The target is a secreted salivary gland peptide from hard ticks (Ixodidae), possibly just one domain of it: MVDNSSDVFSLLKKICTLQEERAYTYRLFEEGHKIYLSTGPNYDFPTFRELVCEVTQEFKRISAGMVDIERRLRSDCNAAHLADYVRALLDEEKVKLELTARLQLAKQDLLDNPDEHKNQADVVTMKKR

The starting binder is a 119-residue nanobody (VHH): QVQLVESGGGLVQAGGSLRLSCGASGTISRLISMGWYRQASGKQRELVASITYGGTIYYADSVKGRFTISRDNAKNTVYLQMNSLKPEDTAVYYCKALILSDGKLGIYWGQGTQVTVSS

Modelled complex:
Amino acid sequence: MVDNSSDVFSLLKKICTLQEERAYTYRLFEEGHKIYLSTGPNYDFPTFRELVCEVTQEFKRISAGMVDIERRLRSDCNAAHLADYVRALLDEEKVKLELTARLQLAKQDLLDNPDEHKNQADVVTMKKR
Amino acid sequence: QVQLVESGGGLVQAGGSLRLSCGASGTISRLISMGWYRQASGKQRELVASITYGGTIYYADSVKGRFTISRDNAKNTVYLQMNSLKPEDTAVYYCKALILSDGKLGIYWGQGTQVTVSS
């Protein structure tokens, strides 16, 4: 490795770009879900499913990019400390996506069953995380 | 009111090339994804290629290496470059878009453009 610091800096910039794209993807997912919920009681699920497919493809691309950066930091740049940080981000991203999906389901249950205070508790608990 | 207009279809000999374009008009907030579908006579419509807002591209196995999808975000236009065309590529080609505009999420289709590949 002749220019190790330049390679690391380039990879860190790519991490920032991928995280910005991830944040945008979440905003789009949440905005689309909000629109979907507003189509009730005749929910436009086919259109929302299309958005879920597109968003899922983007999350997969972003995660694959982060996995590639982790590998390069660990094996090419001898920067295991930074690679461990990337792994921690990947693990947190998986949890956040799961919680986002559960929150969406709970929000729909709340709208369909407004007197169920369990549904409200589930939504509040998910938002706190 | 969003409209998709395809162009670039026609008759071409096997081995030839065509470039399809699909322009989206009207008030558009975000083009989330665009794609090309095709339907040959007597068959079901199939996805040929698609591209997301982030540039993630899909190709059907039957067109990989021969077709290239691209988009020009400034013009709200998607292109399909079709090279090494075969008679089995003969179909009506449809543009499809997923668009978020003015608080509405919608799926839009063009009217289609005929592609005919003669042997």

The site is almost entirely helical. Target residues Y24, L28, I35, T47 and L51 offer surfaces for packing, while E31, E50, E54 and E58 make the area acidic, with Q57 and R61 nearby. All three of the nanobody's binding loops, CDR1, CDR2 and CDR3, meet this surface. Residues are numbered sequentially along each chain, not by an antibody scheme.

Nothing here is measured in a lab: the structures are predicted and the outcomes computed. Each variant is built on the running best and compared with it.

## Variant 1: positions 53 and 98

Y53->R in CDR2 together with L98->R in CDR3 ranks far worse. In the starting design, binder Y53 lies against target Y24, L28 and E58 and hydrogen-bonds to T25, while binder L98 rests on target E50 and L51. The variant has no reliable predicted placement. Arginine might seem suited to an acidic site, but added charge probably cannot replace the fit of these two side chains. Either substitution could be responsible.

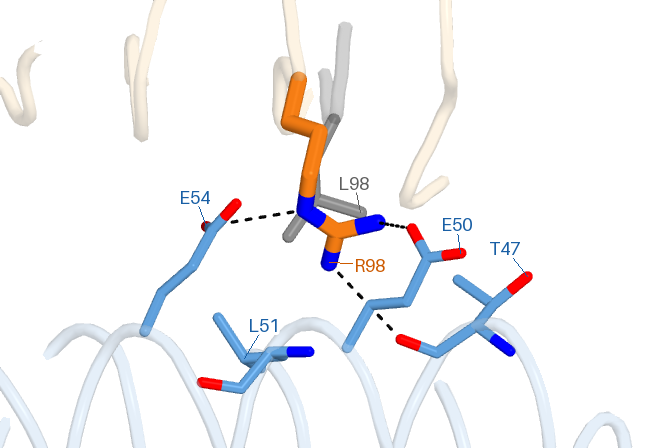
Binder L98->R beside target T47, E50, L51 and E54, with the old side chain in gray, the new one in orange and target residues in blue. Throughout, dashed lines are the polar contacts of just the one model drawn; a bond that most other predictions lack is treated as absent in the text.

## Variant 2: positions 33 and 98

Pairing S33->D in CDR1 with L98->I is computed to be strongly unfavorable. Binder S33 normally sits against target E54 and hydrogen-bonds to it. Aspartate would bring a negative charge to that glutamate, and isoleucine, branching closer to the backbone than leucine, could fit differently against target E50 and L51. Both explanations are tentative, since the model cannot settle on a binding arrangement.

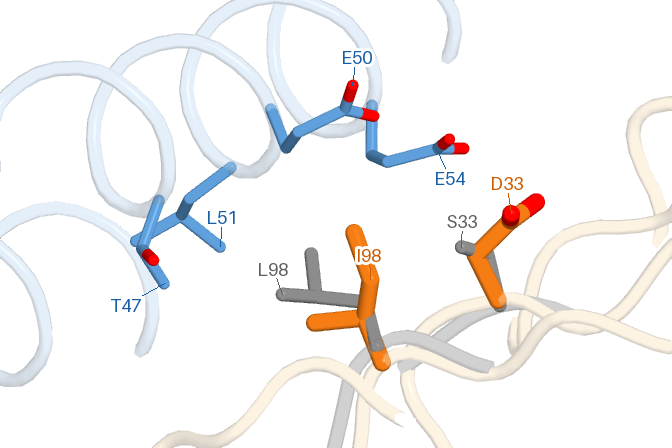
Binder L98->I and S33->D near target T47, E50, L51 and E54, with the variant superposed on the earlier design's pose.

## Variant 3: position 58

Y58->T in CDR2 ranks better and becomes the running best. The binder's tyrosine has no consistent contact with the target, whereas the threonine just reaches target Q57. A small polar side chain may suit this edge of the site better than a large ring, though so light a contact explains the gain only in part.

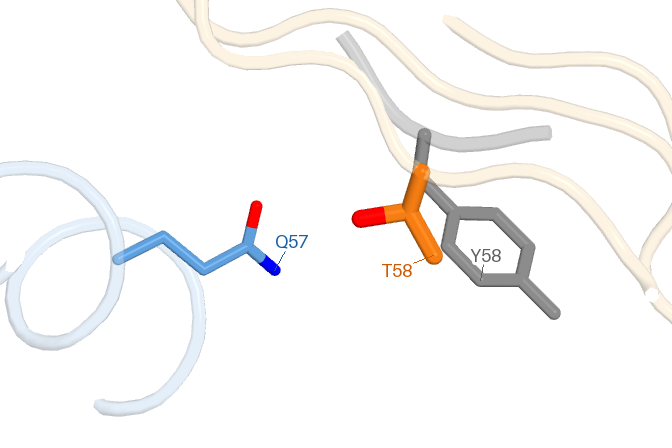
Binder Y58->T next to target Q57.

## Variant 4: positions 30 and 105

With R30->K in CDR1 and L105->H in CDR3, the design ranks far worse. The nanobody adopts a different pose. Binder R30 had formed a salt bridge with target E31, but the lysine lies against target Y24. Binder L105 had packed against target T47 and L51, but the more polar histidine only grazes L28 and I35. Keeping a positive charge at position 30 does not preserve the salt bridge here, although the histidine may be what displaces the binder.

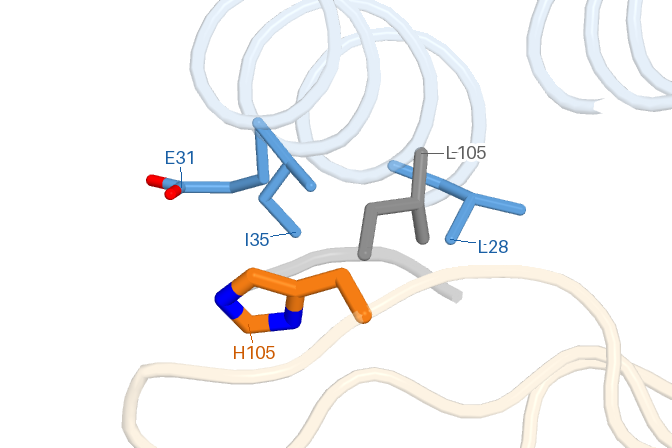
Binder L105->H with target L28, E31 and I35, the old binder superposed on the new pose.

## Variant 5: positions 54 and 100

G54->E in CDR2 plus L100->Y in CDR3 is computed to be highly unfavorable. Binder G54 only brushes target E58 and R61. The new glutamate lies against target E54 and Q57, making a backbone hydrogen bond to target E54 but also bringing like charges together. At binder position 100, leucine's contacts with target E31 and I35 give way to tyrosine's with Y24 and L28.

The pose shifts, so binder R30 trades target E31 for E58, and binder S33 trades target E54 for E50. Added bulk or charge may force the move, and the new contacts apparently do not make up for the old.

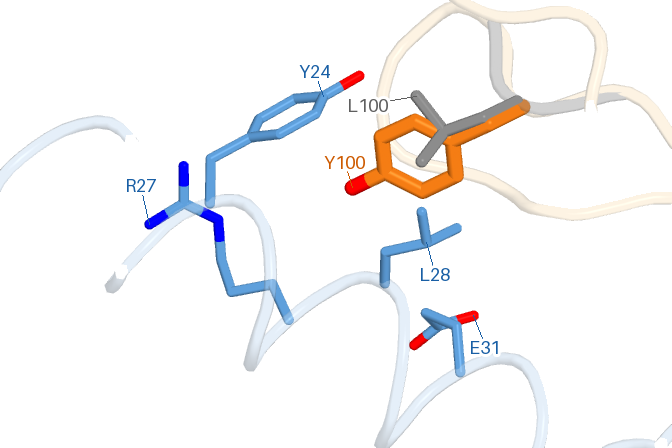
Binder L100->Y with target Y24, R27, L28 and E31, the old binder superposed on the new pose.

## Variant 6: positions 54 and 58

The combination of G54->R and T58->Y ranks worse. The binder's new arginine reaches target Y24 and forms a salt bridge with E21, but also comes close to the positive R61. Restoring tyrosine at binder position 58 removes the light contact with target Q57. That reversal undoes an earlier gain and could account for the decline, so the arginine's own effect is unclear.

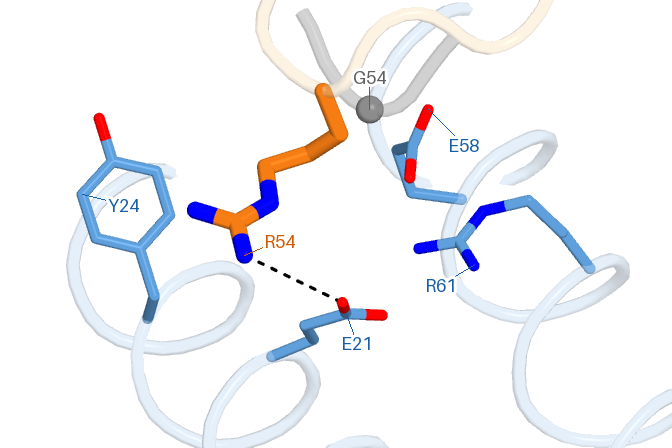
Binder G54->R among target E21, Y24, E58 and R61.

## Variant 7: position 105

L105->I ranks about the same, and the running best is unchanged. Like the leucine, the binder's isoleucine touches target T47, but it exchanges L51 for G32 and I35. This largely nonpolar patch seems able to accommodate either aliphatic shape.

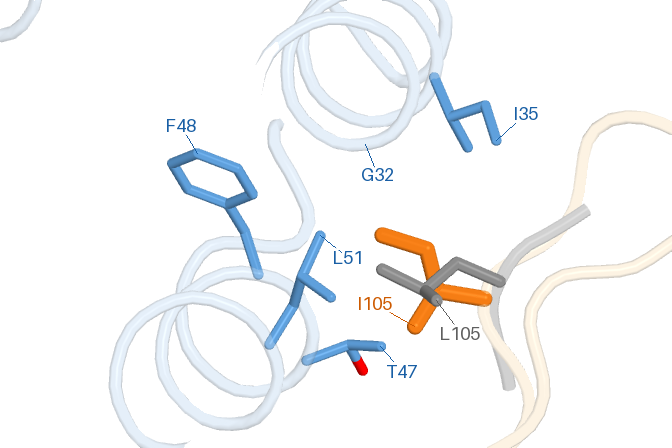
Binder L105->I amid target G32, I35, T47, F48 and L51.

## Variant 8: position 98

On its own, L98->G is computed to be strongly unfavorable. Glycine removes the binder side chain that covers target E50 and L51, and no dependable complex is predicted. This single substitution shows that the leucine matters, probably by filling space at the interface and perhaps by steadying CDR3, which glycine would make more flexible.

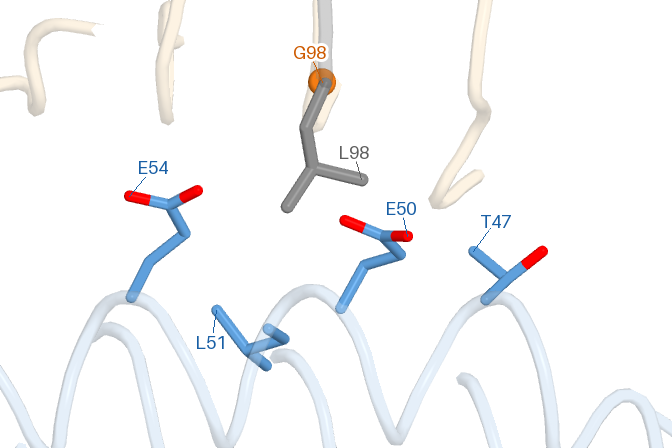
Binder L98->G opposite target T47, E50, L51 and E54.

## Variant 9: positions 53 and 107

A variant carrying Y53->A and, in CDR3, I107->E ranks far worse. Its position on the target is uncertain. Alanine lacks the ring that spans target Y24, L28 and E58 and the hydroxyl available for bonding to T25. Binder I107 rests on target T47 and E50, so a glutamate there would put one acid beside another. Either could plausibly cause the drop.

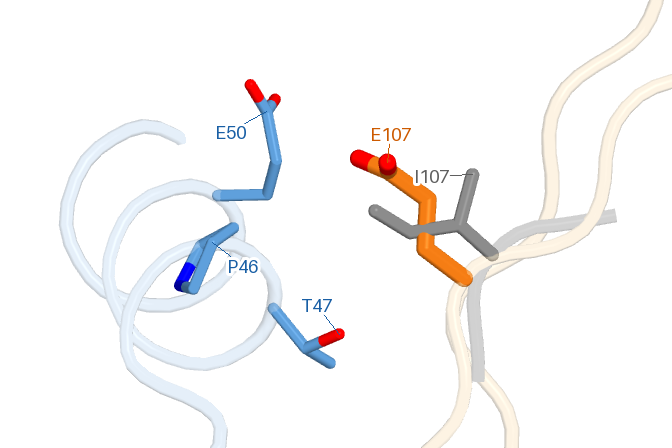
Binder I107->E near target P46, T47 and E50.

## Variant 10: position 33

S33->L alone ranks far worse. The binder's leucine still touches target E54 but cannot hydrogen-bond to it, and binder T52 no longer packs against target E58. The likely lesson is that this position needs a small hydrogen-bond donor: a larger nonpolar group leaves the carboxylate without its partner and may disturb neighboring contacts.

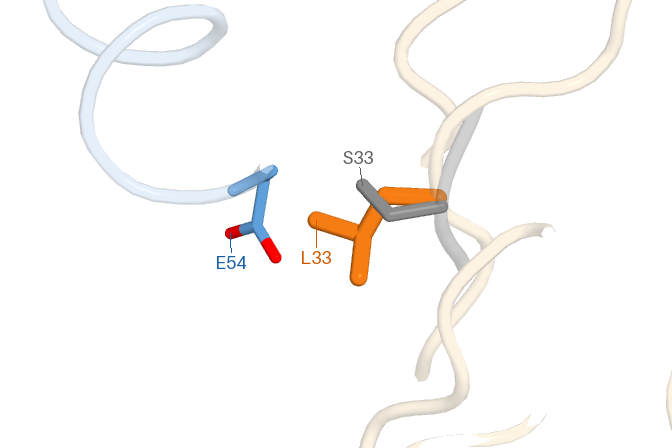
Binder S33->L against target E54.

## Variant 11: position 53

Y53->W is computed to be roughly neutral and is not carried forward. The binder's tryptophan keeps the contacts with target Y24, L28 and E58, and packs against T25 where tyrosine had hydrogen-bonded. Both variants that remove the ring rank far worse, though each has a second substitution. Together, these results suggest that a broad aromatic surface matters more here than the hydroxyl.

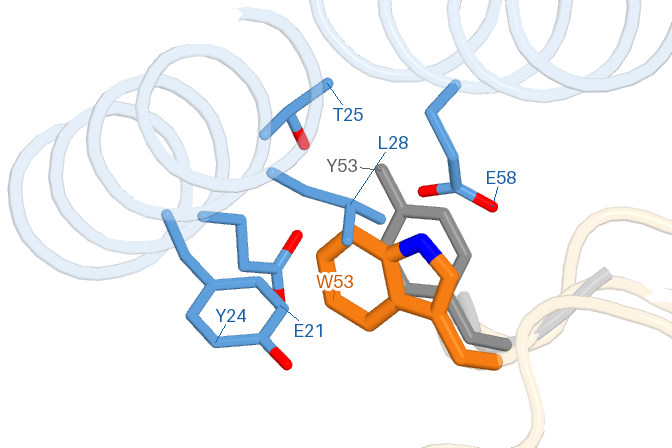
Binder Y53->W with target E21, Y24, T25, L28 and E58.

## Variant 12: position 52

T52->E in CDR2 leaves the ranking essentially unchanged, so the threonine stays. Binder T52 packs against target E58 and hydrogen-bonds to it. Glutamate loses both interactions and sets a like charge nearby, and binder T56 also loses its hydrogen bond to target E58. These changes look costly, so the contacts do not explain the outcome.

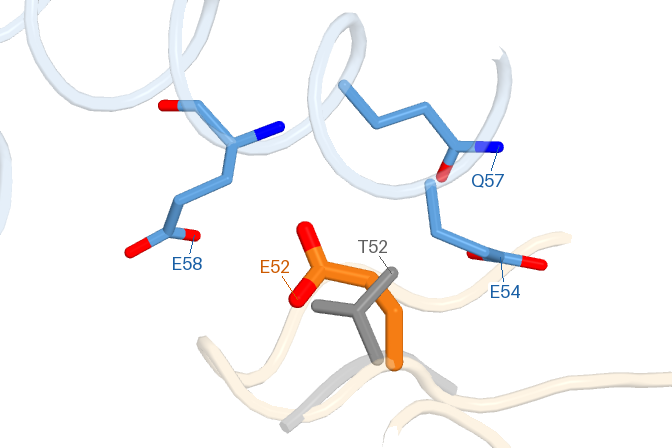
Binder T52->E near target E54, Q57 and E58.

## Variant 13: positions 100 and 104

L100->I with K104->E, both in CDR3, is computed to be favorable, and this variant becomes the running best. Binder I100 packs against target E31 and I35, just as leucine did. Binder E104, like the lysine before it, makes only glancing contact with target I35. With the same partners before and after, the contacts give no reason for the gain, and neither substitution can be credited alone.

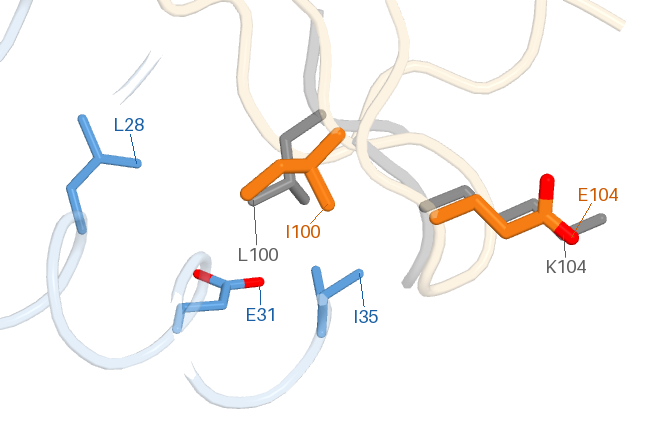
Binder L100->I and K104->E near target L28, E31 and I35.

## Variant 14: positions 56 and 98

Making T56->S in CDR2 alongside L98->N gives a design that ranks worse. Binder T56 hydrogen-bonds to target E58 and R61, whereas serine bonds only to E58, including through the backbone. The binder's asparagine gives up leucine's packing on target E50 and L51 for a hydrogen bond to E54.

Elsewhere, binder T52 gains contact with target E54, binder G54 makes a backbone hydrogen bond to target R61, and binder L105 reaches target F48. These additions may fail to offset the lost nonpolar packing, although the serine could also contribute.

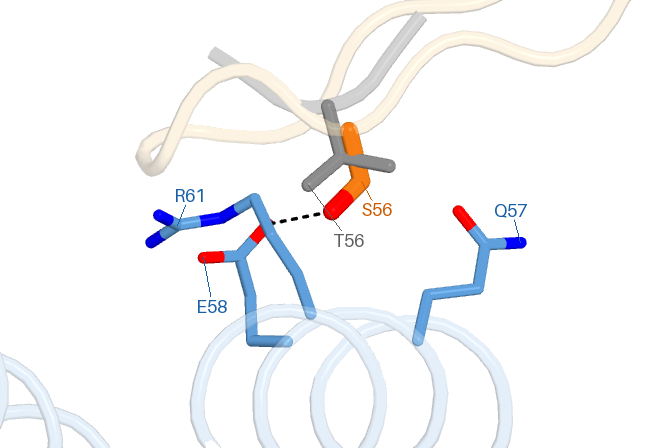
Binder T56->S beside target Q57, E58 and R61.

## Variant 15: positions 56 and 98

T56->P combined with L98->W ranks far worse. No convincing pose emerges. Proline lacks threonine's hydroxyl for bonding to target E58 and R61, and it constrains the binder's backbone. Tryptophan may be too large for the space leucine occupies against target E50 and L51. The two effects cannot be separated.

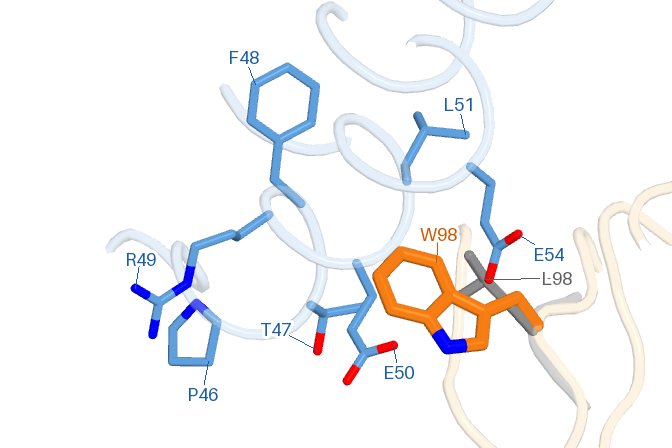
Binder L98->W near target T47, F48, E50, L51 and E54, with the variant superposed on the earlier design's pose.

## The resulting design

The best design overall is variant 13, which carries Y58->T, L100->I and K104->E: QVQLVESGGGLVQAGGSLRLSCGASGTISRLISMGWYRQASGKQRELVASITYGGTITYADSVKGRFTISRDNAKNTVYLQMNSLKPEDTAVYYCKALIISDGELGIYWGQGTQVTVSS

It ranks far better than the start, and its interface is predicted with moderate confidence. The original contacts persist. In this model, binder T58 also hydrogen-bonds to target Q57, and binder R30 packs against target L28.

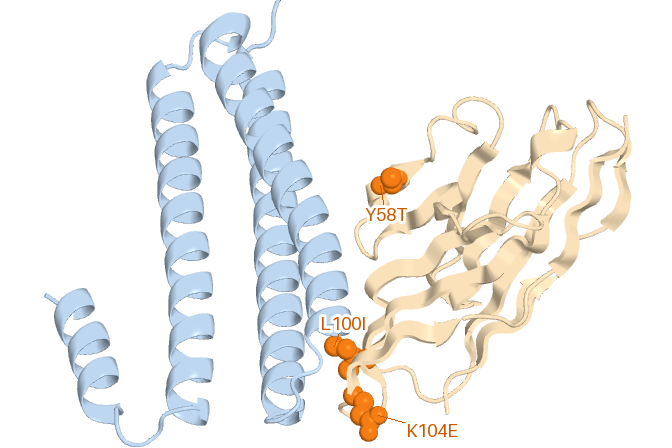
The whole final complex, with the target in pale blue, the binder in pale orange and side chains that differ from the start as orange spheres.

## What this target wants

The predictions favor aliphatic binder side chains over target L28, I35, T47 and L51, supplied by I32, L98, I100, L105 and I107. Leucine is the best-supported choice at 98, where every replacement ranks worse, though only glycine is tested alone. Position 105 accepts leucine or isoleucine, and 53 accepts tyrosine or tryptophan over target Y24 and L28. Isoleucine at 100 and glutamate at 104 are favored as a pair.

For the target's polar residues, the predictions favor small hydroxyl-bearing partners: binder S33 for target E54, and binder T58 for target Q57. Binder T56 bonds to target E58 and R61, while position 52 tolerates glutamate. The binder's R30 and K96 form salt bridges with target E31 and E50, though neither is tested alone.

The clearest things to avoid are removing the side chain at binder position 98 and putting a bulky nonpolar one at 33. Paired substitutions also argue, less firmly, against charged or polar residues at the packing positions and against replacing binder G54 with a large charged residue.